Target, an HPt domain-containing protein from Gemmobacter: MFGWFRIEGFLMDLLDTSVIDDVRDALGDDAYLGFVRRMLSEMRGLGPVLTGLQGDPEALAQAAHRAAGSAVSVGASGLHGRLKAIEDSARAGGDCSALVGGLDAEIDATEAAIGALLA

Starting nanobody, numbered sequentially along the chain: QVQLVESGGGLVQAGGSLRLSCAASGSTSSILVTGWYRQAPGKERELVAAILPDSGSTYYADSVKGRFTISRDNAKNTVYLQMNSLKPEDTAVYYCAAFLKGTRTNYWGQGTQVTVSS

A model of the two together, with the target as the first chain:
């Protein structure tokens, strides 16, 4: 029981396969992976940027908002949700350092999940 | 329910530039991705560049990377292909295509001829 709920929840937490399938059907896997690589490259530079903005909550929220848009556009729904949570926490005056600190691990998990889906 | 009209093709010398336009009308908020394709005589149609309108993210075929730029004017529902440093091998009919969210339905423009003379 626990195992199958975790597997199903894990897929819903990382990827929106409807978006992924639509882009793959439209353009093919090479083009889709091109969009994914661009998104991941931009995301891997994001942690230090957001950390540097923690003294400016609105700038932090706006940076998280823009990055969330990039993630959702390629079906990286888990990254989208984390970045949205960072945005919301920043606008509420909360501490988002734990959410920011988890970005690299989720980026790696997202890359692995997309690679497994396309394999 | 999406209509695409291409413009901007023509004859240009090698090294020159052209800007293609793809004006979309109809249910344009449903567009997931817009792509530029080209087909030279006797060759298969190939994807040249694509843009995701919601994020602005772009993709380029290796043969045009660094020379072509795809962009979108949201207010005009128009996608552009700026083609610089044109080569005779870029000669083709260029097609704009729009692919809709959730339906896997695609729409194509009529094509516009680009001819690059040596």
């Amino acid at each position: 029981m626990f195992g199958w709920f975790r597997i199903e929840g894990f897929l819903m937490d990382l990827l929106d396969t409807s978006v992924i399938d639509d882009v793959r059907d439209a353009l093919g896997d090479d083009a889709y992976l091109g969009f994914v690589r661009r998104m991941l490259s931009e995301m891997r530079g994001l942690g230090p940027v957001l950390t540097g903005l923690q003294g400016d909550p609105e700038a932090l929220a706006q940076a998280a908002h823009r990055a969330a848009g990039s993630a959702v556009s390629v079906g990286a729904s888990g990254l989208h949700g984390r970045l949205k949570a960072i945005e919301d926490s920043a606008r509420a005056g909360g501490d988002c350092s734990a959410l920011v600190g988890g970005l690299d691990a989720e980026i790696d998990a997202t890359e692995a999940a997309i690679g497994a889906l396309l394999a | 329910q999406v209509q695409l009209v291409e413009s901007g093709g023509g004859l240009v010398q090698a090294g020159g530039s052209l800007r293609l336009s793809c004006a979309a009308s109809g249910s344009t908020s449903s567009i997931l991705v817009t792509g530029w394709y080209r087909q030279a005589p006797g060759k298969e149609r190939e994807l040249v560049a694509a843009i995701l309108p919601d994020s602005g993210s772009t993709y380029y075929a290796d043969s045009v990377k660094g020379r072509f730029t795809i962009s979108r004017d949201n207010a005009k529902n128009t996608v552009y292909l700026q083609m610089n440093s044109l080569k005779p091998e870029d000669t083709a009919v260029y097609y704009c295509a729009a692919f809709l969210k959730g339906t896997r339905t695609n729409y194509w423009g009529q094509g516009t001829q680009v001819t690059v003379s040596s």

The site is helical. The target offers hydrophobic side chains (Val23, Leu27, Phe35), an acidic stretch (Asp21, Asp22, Asp25) and small residues around Ser73. Initially, the binder's CDR2 covers target Phe35 and Ser73, while its CDR3 Arg104 forms salt bridges with target Asp22 and Asp25. Nothing here was measured: all structures and effects on binding are model predictions.

The first candidate, F99I in CDR3, gives a predicted loss. Ile rests against target Ala26 as Phe did, but binder Ser55 loses its hydrogen bond to target Ser73. That distant change may mean the binder sits a little differently.

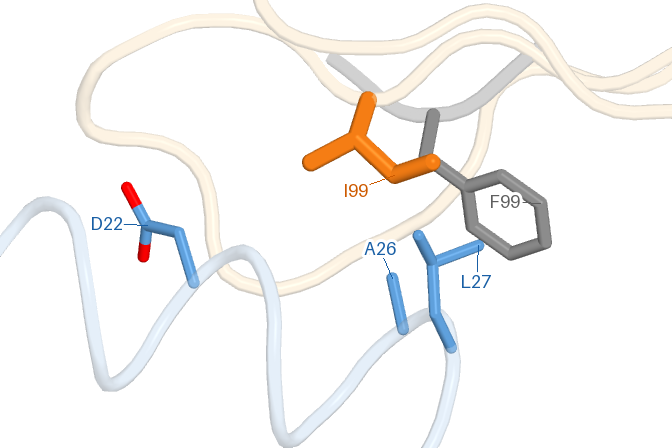
F99I near target Asp22, Ala26 and Leu27, with the old side chain gray, the new one orange and the target blue. Each close-up shows one of several predicted models, with close polar atoms joined by dashes; some don't hold up in repeat predictions, and the text doesn't count them.

With D54A in CDR2 and K101L in CDR3, the modelled interaction gets much weaker. Ala54 only grazes target Ser73, and Leu101 skims target Val19 and Asp22. Two charges are removed for little new packing, and binder Ser55 again loses its hydrogen bond. Neither edit can be singled out.

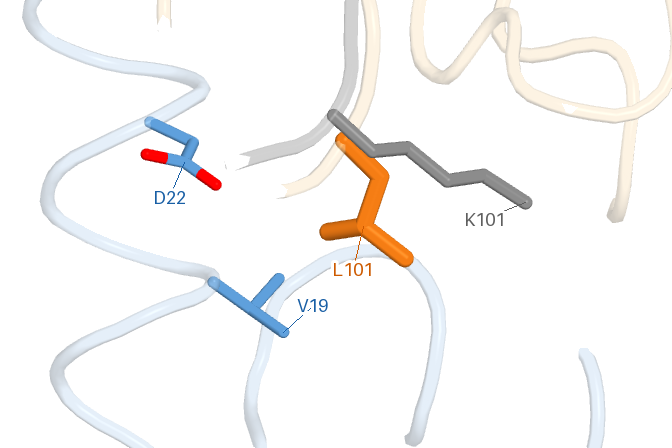
K101L beside target Val19 and Asp22.

S57W in CDR2 outperforms the starting design in silico. Ser packed only against target Phe35, whereas Trp also reaches Arg38, Met39 and Ser70. The broad indole plausibly covers aromatic and aliphatic surface that a small side chain leaves exposed. This candidate becomes the incumbent.

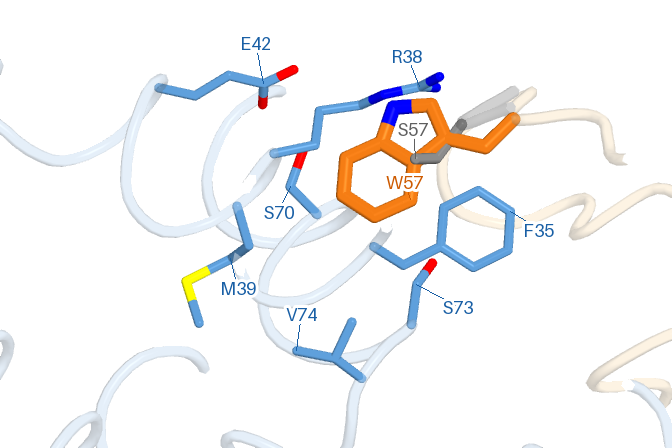
S57W among target Phe35, Arg38, Met39, Ser70 and Ser73.

Next comes T58A in CDR2, a predicted loss. Thr hardly meets target Phe35, and Ala merely brushes Phe35 and Arg38. The cost may be indirect, since β-branched Thr favors strand geometry and could help position the neighboring Trp57.

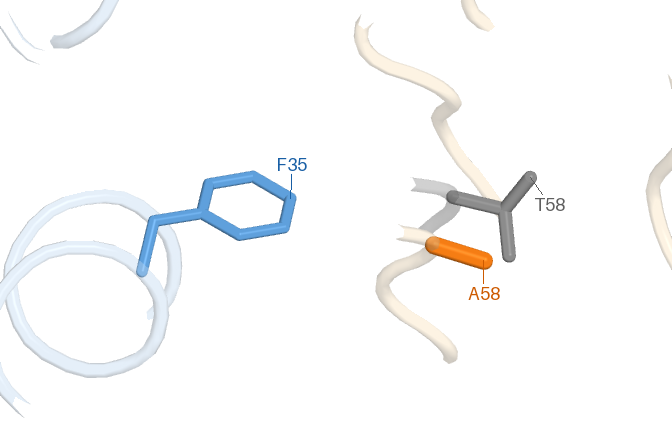
T58A with target Phe35.

Pairing V33I in CDR1 with Y59F in CDR2 makes the modelled interaction stronger. Binder residue 33 gains a carbon and moves its contact from target Ala26 to Val23, while residue 59 sheds its hydroxyl and stays against target Ala31. Binder Trp57 now also reaches target Ser73 and Val74. Both edits seem suited to a nonpolar surface, though their shares are unknown, and both join the incumbent.

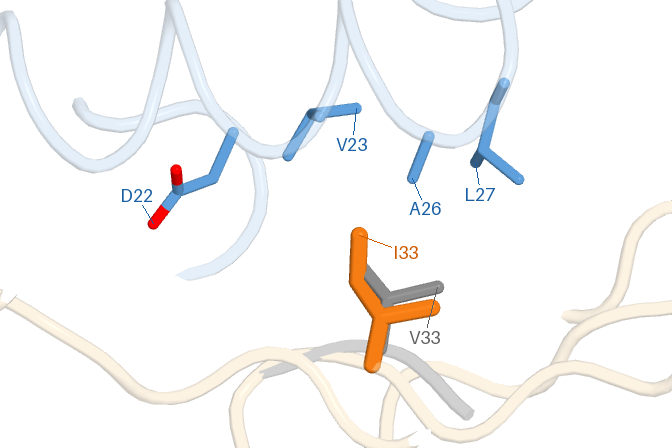
V33I near target Asp22, Val23, Ala26 and Leu27.

L52M with F59Y, both in CDR2, underperforms badly in silico. Met keeps Leu's partners, target Phe35 and Ser73, and Tyr adds Phe35 to its Ala31 contact. Elsewhere, binder Leu32 leaves target Val19 and binder Asp54 leaves target Val72, so the pair may disturb the wider fit.

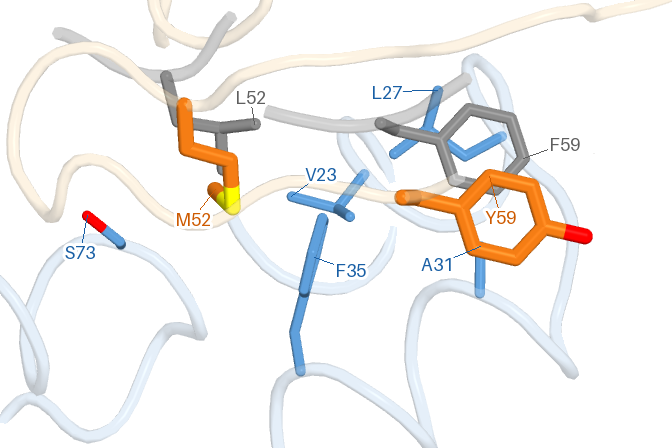
F59Y and L52M with target Val23, Leu27, Ala31, Phe35 and Ser73.

Combining T58A with T103R in CDR3 brings a large predicted loss. Arg might seem a match for the acidic stretch, but it only brushes target Asp22, with no salt bridge. Ala58 remains peripheral, and binder Trp57 loses target Ser73 and Val74.

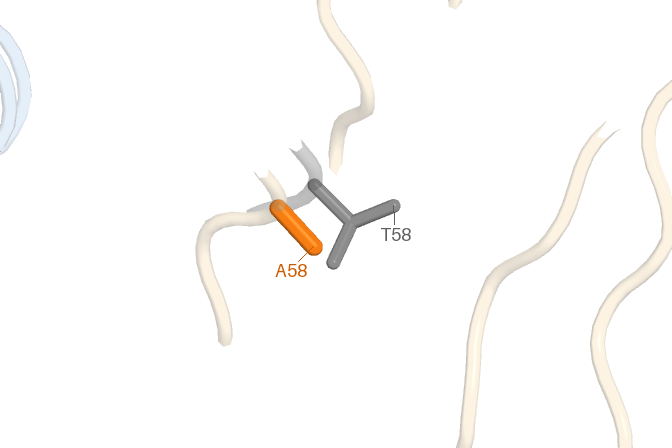
T58A, with no target residue close enough to draw.

For I33Y, the predicted loss is severe. Ile nestled against target Val23, but with Tyr the model cannot place the binder reliably. A phenol ring may be too bulky here, although there are no dependable contacts to confirm that.

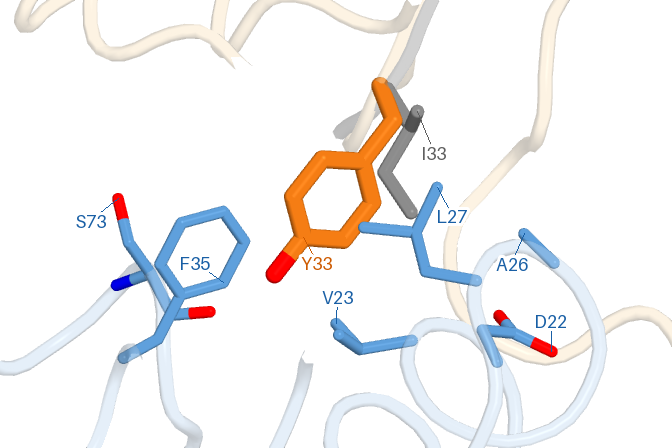
I33Y laid onto the earlier design's pose, with target Asp22, Val23, Ala26 and Leu27.

G102L in CDR3 leaves the modelled interaction far weaker. Gly lightly touched target Ser18, and Leu finds no stable partner. Binder Leu32, Asp54 and Arg104 also lose packing against target Val19, Val72 and Ser18, respectively. The loop may need a backbone shape that glycine adopts more easily.

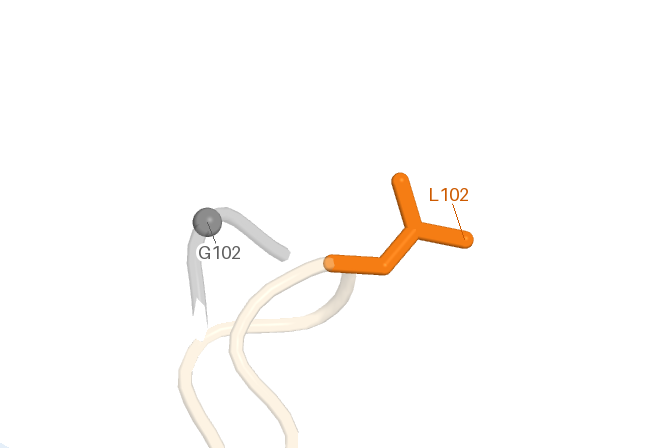
G102L, with the old binder laid onto the new pose and no target residue close enough to draw.

F99I, applied to the incumbent carrying Ile33, Trp57 and Phe59, yields a predicted gain. Where Phe lay against target Ala26, Ile now packs against Asp22. The same edit lost on the starting design, so its value apparently depends on the surrounding residues, though the contacts don't show why. Ile99 is carried forward.

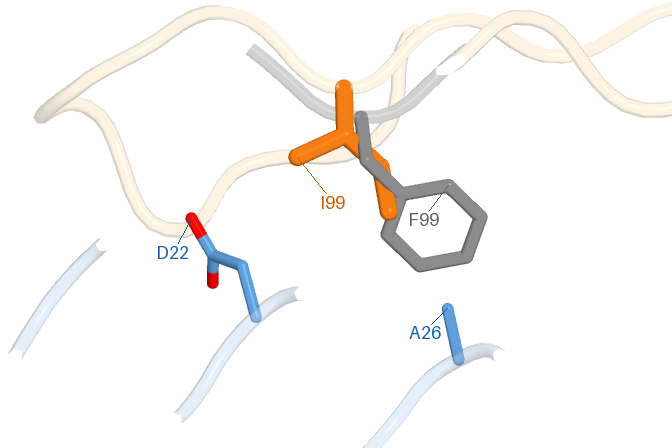
F99I beside target Asp22 and Ala26.

T58A together with F59Y falls far behind the incumbent in silico. Ala58 stays marginal, while Tyr59 trades target Leu27 for Phe35 and keeps Ala31. Binder Trp57 loses target Ser73 and Val74, and binder Leu32 loses target Val23. A new hydrogen bond from framework Tyr37 to the backbone of target Ala26 evidently does not compensate.

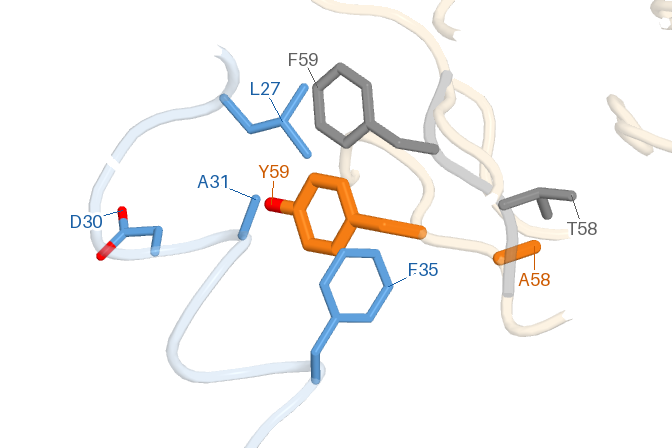
F59Y and T58A with target Leu27, Asp30, Ala31 and Phe35.

The reversion W57S produces a steep predicted loss. Trp spanned target Phe35, Arg38, Met39, Ser70, Ser73 and Val74, and with Ser no trustworthy binding pose emerges. That supports reading the indole as an anchor.

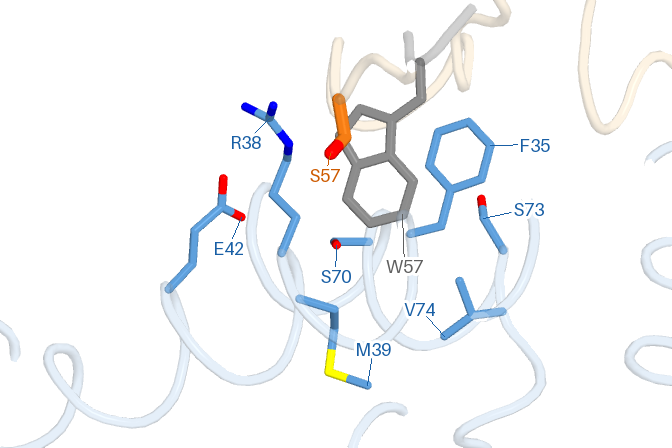
W57S among target Phe35, Arg38, Met39, Ser70, Ser73 and Val74.

When L52M is paired with K101L, the modelled interaction weakens sharply. Met52 retains target Phe35 and Ser73, and Leu101 packs on target Val19 where Lys only grazed Val72. The contacts don't explain the drop, but an added hydrophobic contact is clearly no guarantee of a gain.

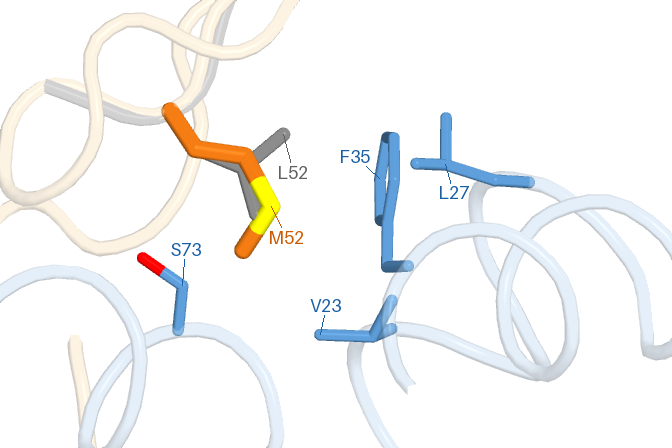
L52M with target Val23, Leu27, Phe35 and Ser73.

T58A alone underperforms this incumbent in silico. Either side chain only skims target Phe35, yet binder Trp57 lets go of target Ser73 and Val74, consistent with a supporting role for Thr58. The loss is smaller than with F59Y added, suggesting that Tyr59 has its own cost.

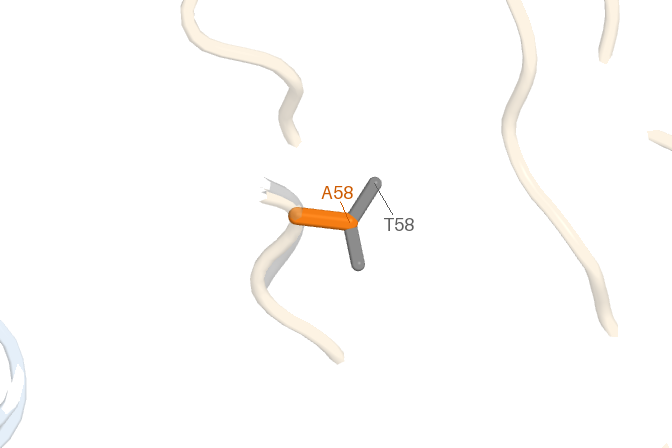
T58A, with no target residue within drawing range.

L52M plus W57S gives a heavy predicted loss. Met52 keeps the same partners, while Ser57 holds target Phe35 and hydrogen-bonds to Arg38. That polar contact seems a poor substitute for the indole's coverage, and binder Leu32 also slips off target Val19 and Val23.

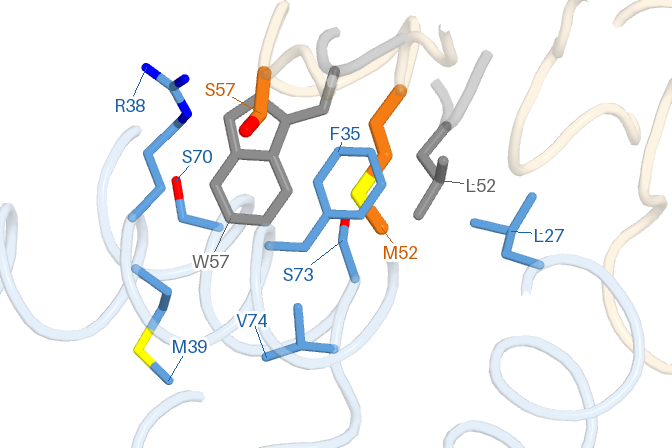
W57S and L52M with target Phe35, Arg38, Met39, Ser70 and Ser73.

With L52M alone, the modelled interaction is much weaker. Met still meets target Phe35 and Ser73, and binder Ile33 even adds target Leu27, so the contacts offer no explanation. Branched Leu may fit more snugly than flexible Met. This edit could account for much of the loss in the pairs that included it.

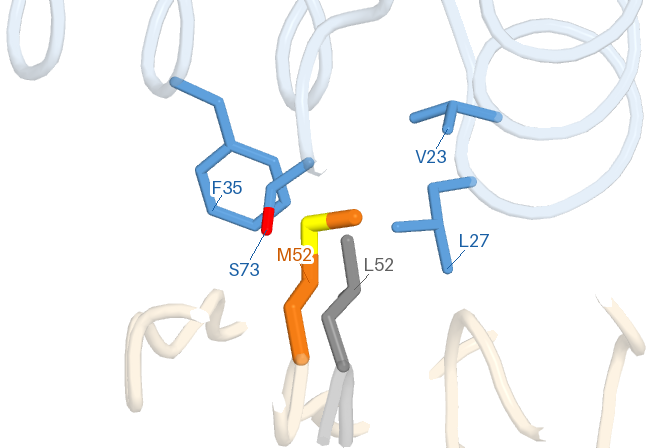
L52M beside target Val23, Leu27, Phe35 and Ser73.

I33Y, now alongside Ile99, underperforms by a wide margin in silico. Ile's contact with target Val23 again gives way to a complex the model cannot position with confidence. Having a smaller residue at binder position 99 apparently does not help accommodate the ring.

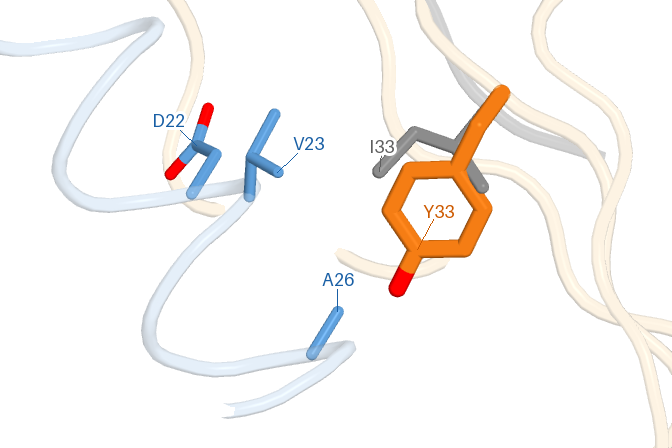
I33Y near target Asp22, Val23 and Ala26.

The best design overall carries V33I, S57W, Y59F and F99I. It far outperforms the start in silico, and its interface is confidently predicted.

Final sequence: QVQLVESGGGLVQAGGSLRLSCAASGSTSSILITGWYRQAPGKERELVAAILPDSGWTFYADSVKGRFTISRDNAKNTVYLQMNSLKPEDTAVYYCAAILKGTRTNYWGQGTQVTVSS

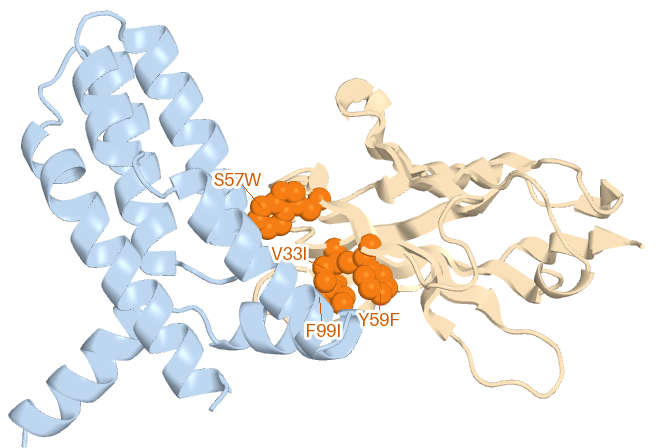
The final complex, target pale blue and binder pale orange, with side chains that differ from the start as orange spheres.

Against this target, the predictions favor a large aromatic at binder position 57, with Trp reaching from target Phe35 to Val74, and Leu at binder position 52 against target Phe35 and Ser73. They favor a compact aliphatic residue at binder position 33 facing target Val23, and probably Phe at 59 over target Leu27 and Ala31. Ile at binder position 99 is favored only with the other retained edits in place. Binder Ser55 and Arg104 supply the hydrogen bond to target Ser73 and the salt bridges to Asp22 and Asp25, though neither was varied.

In the binder, the predictions argue against Tyr33, Met52 and Ser57, and for keeping Thr58 and Gly102, which make little contact but may hold their neighbors in place. Ala54, Leu101 and Arg103 appeared only in losing combinations, so their individual effects remain uncertain.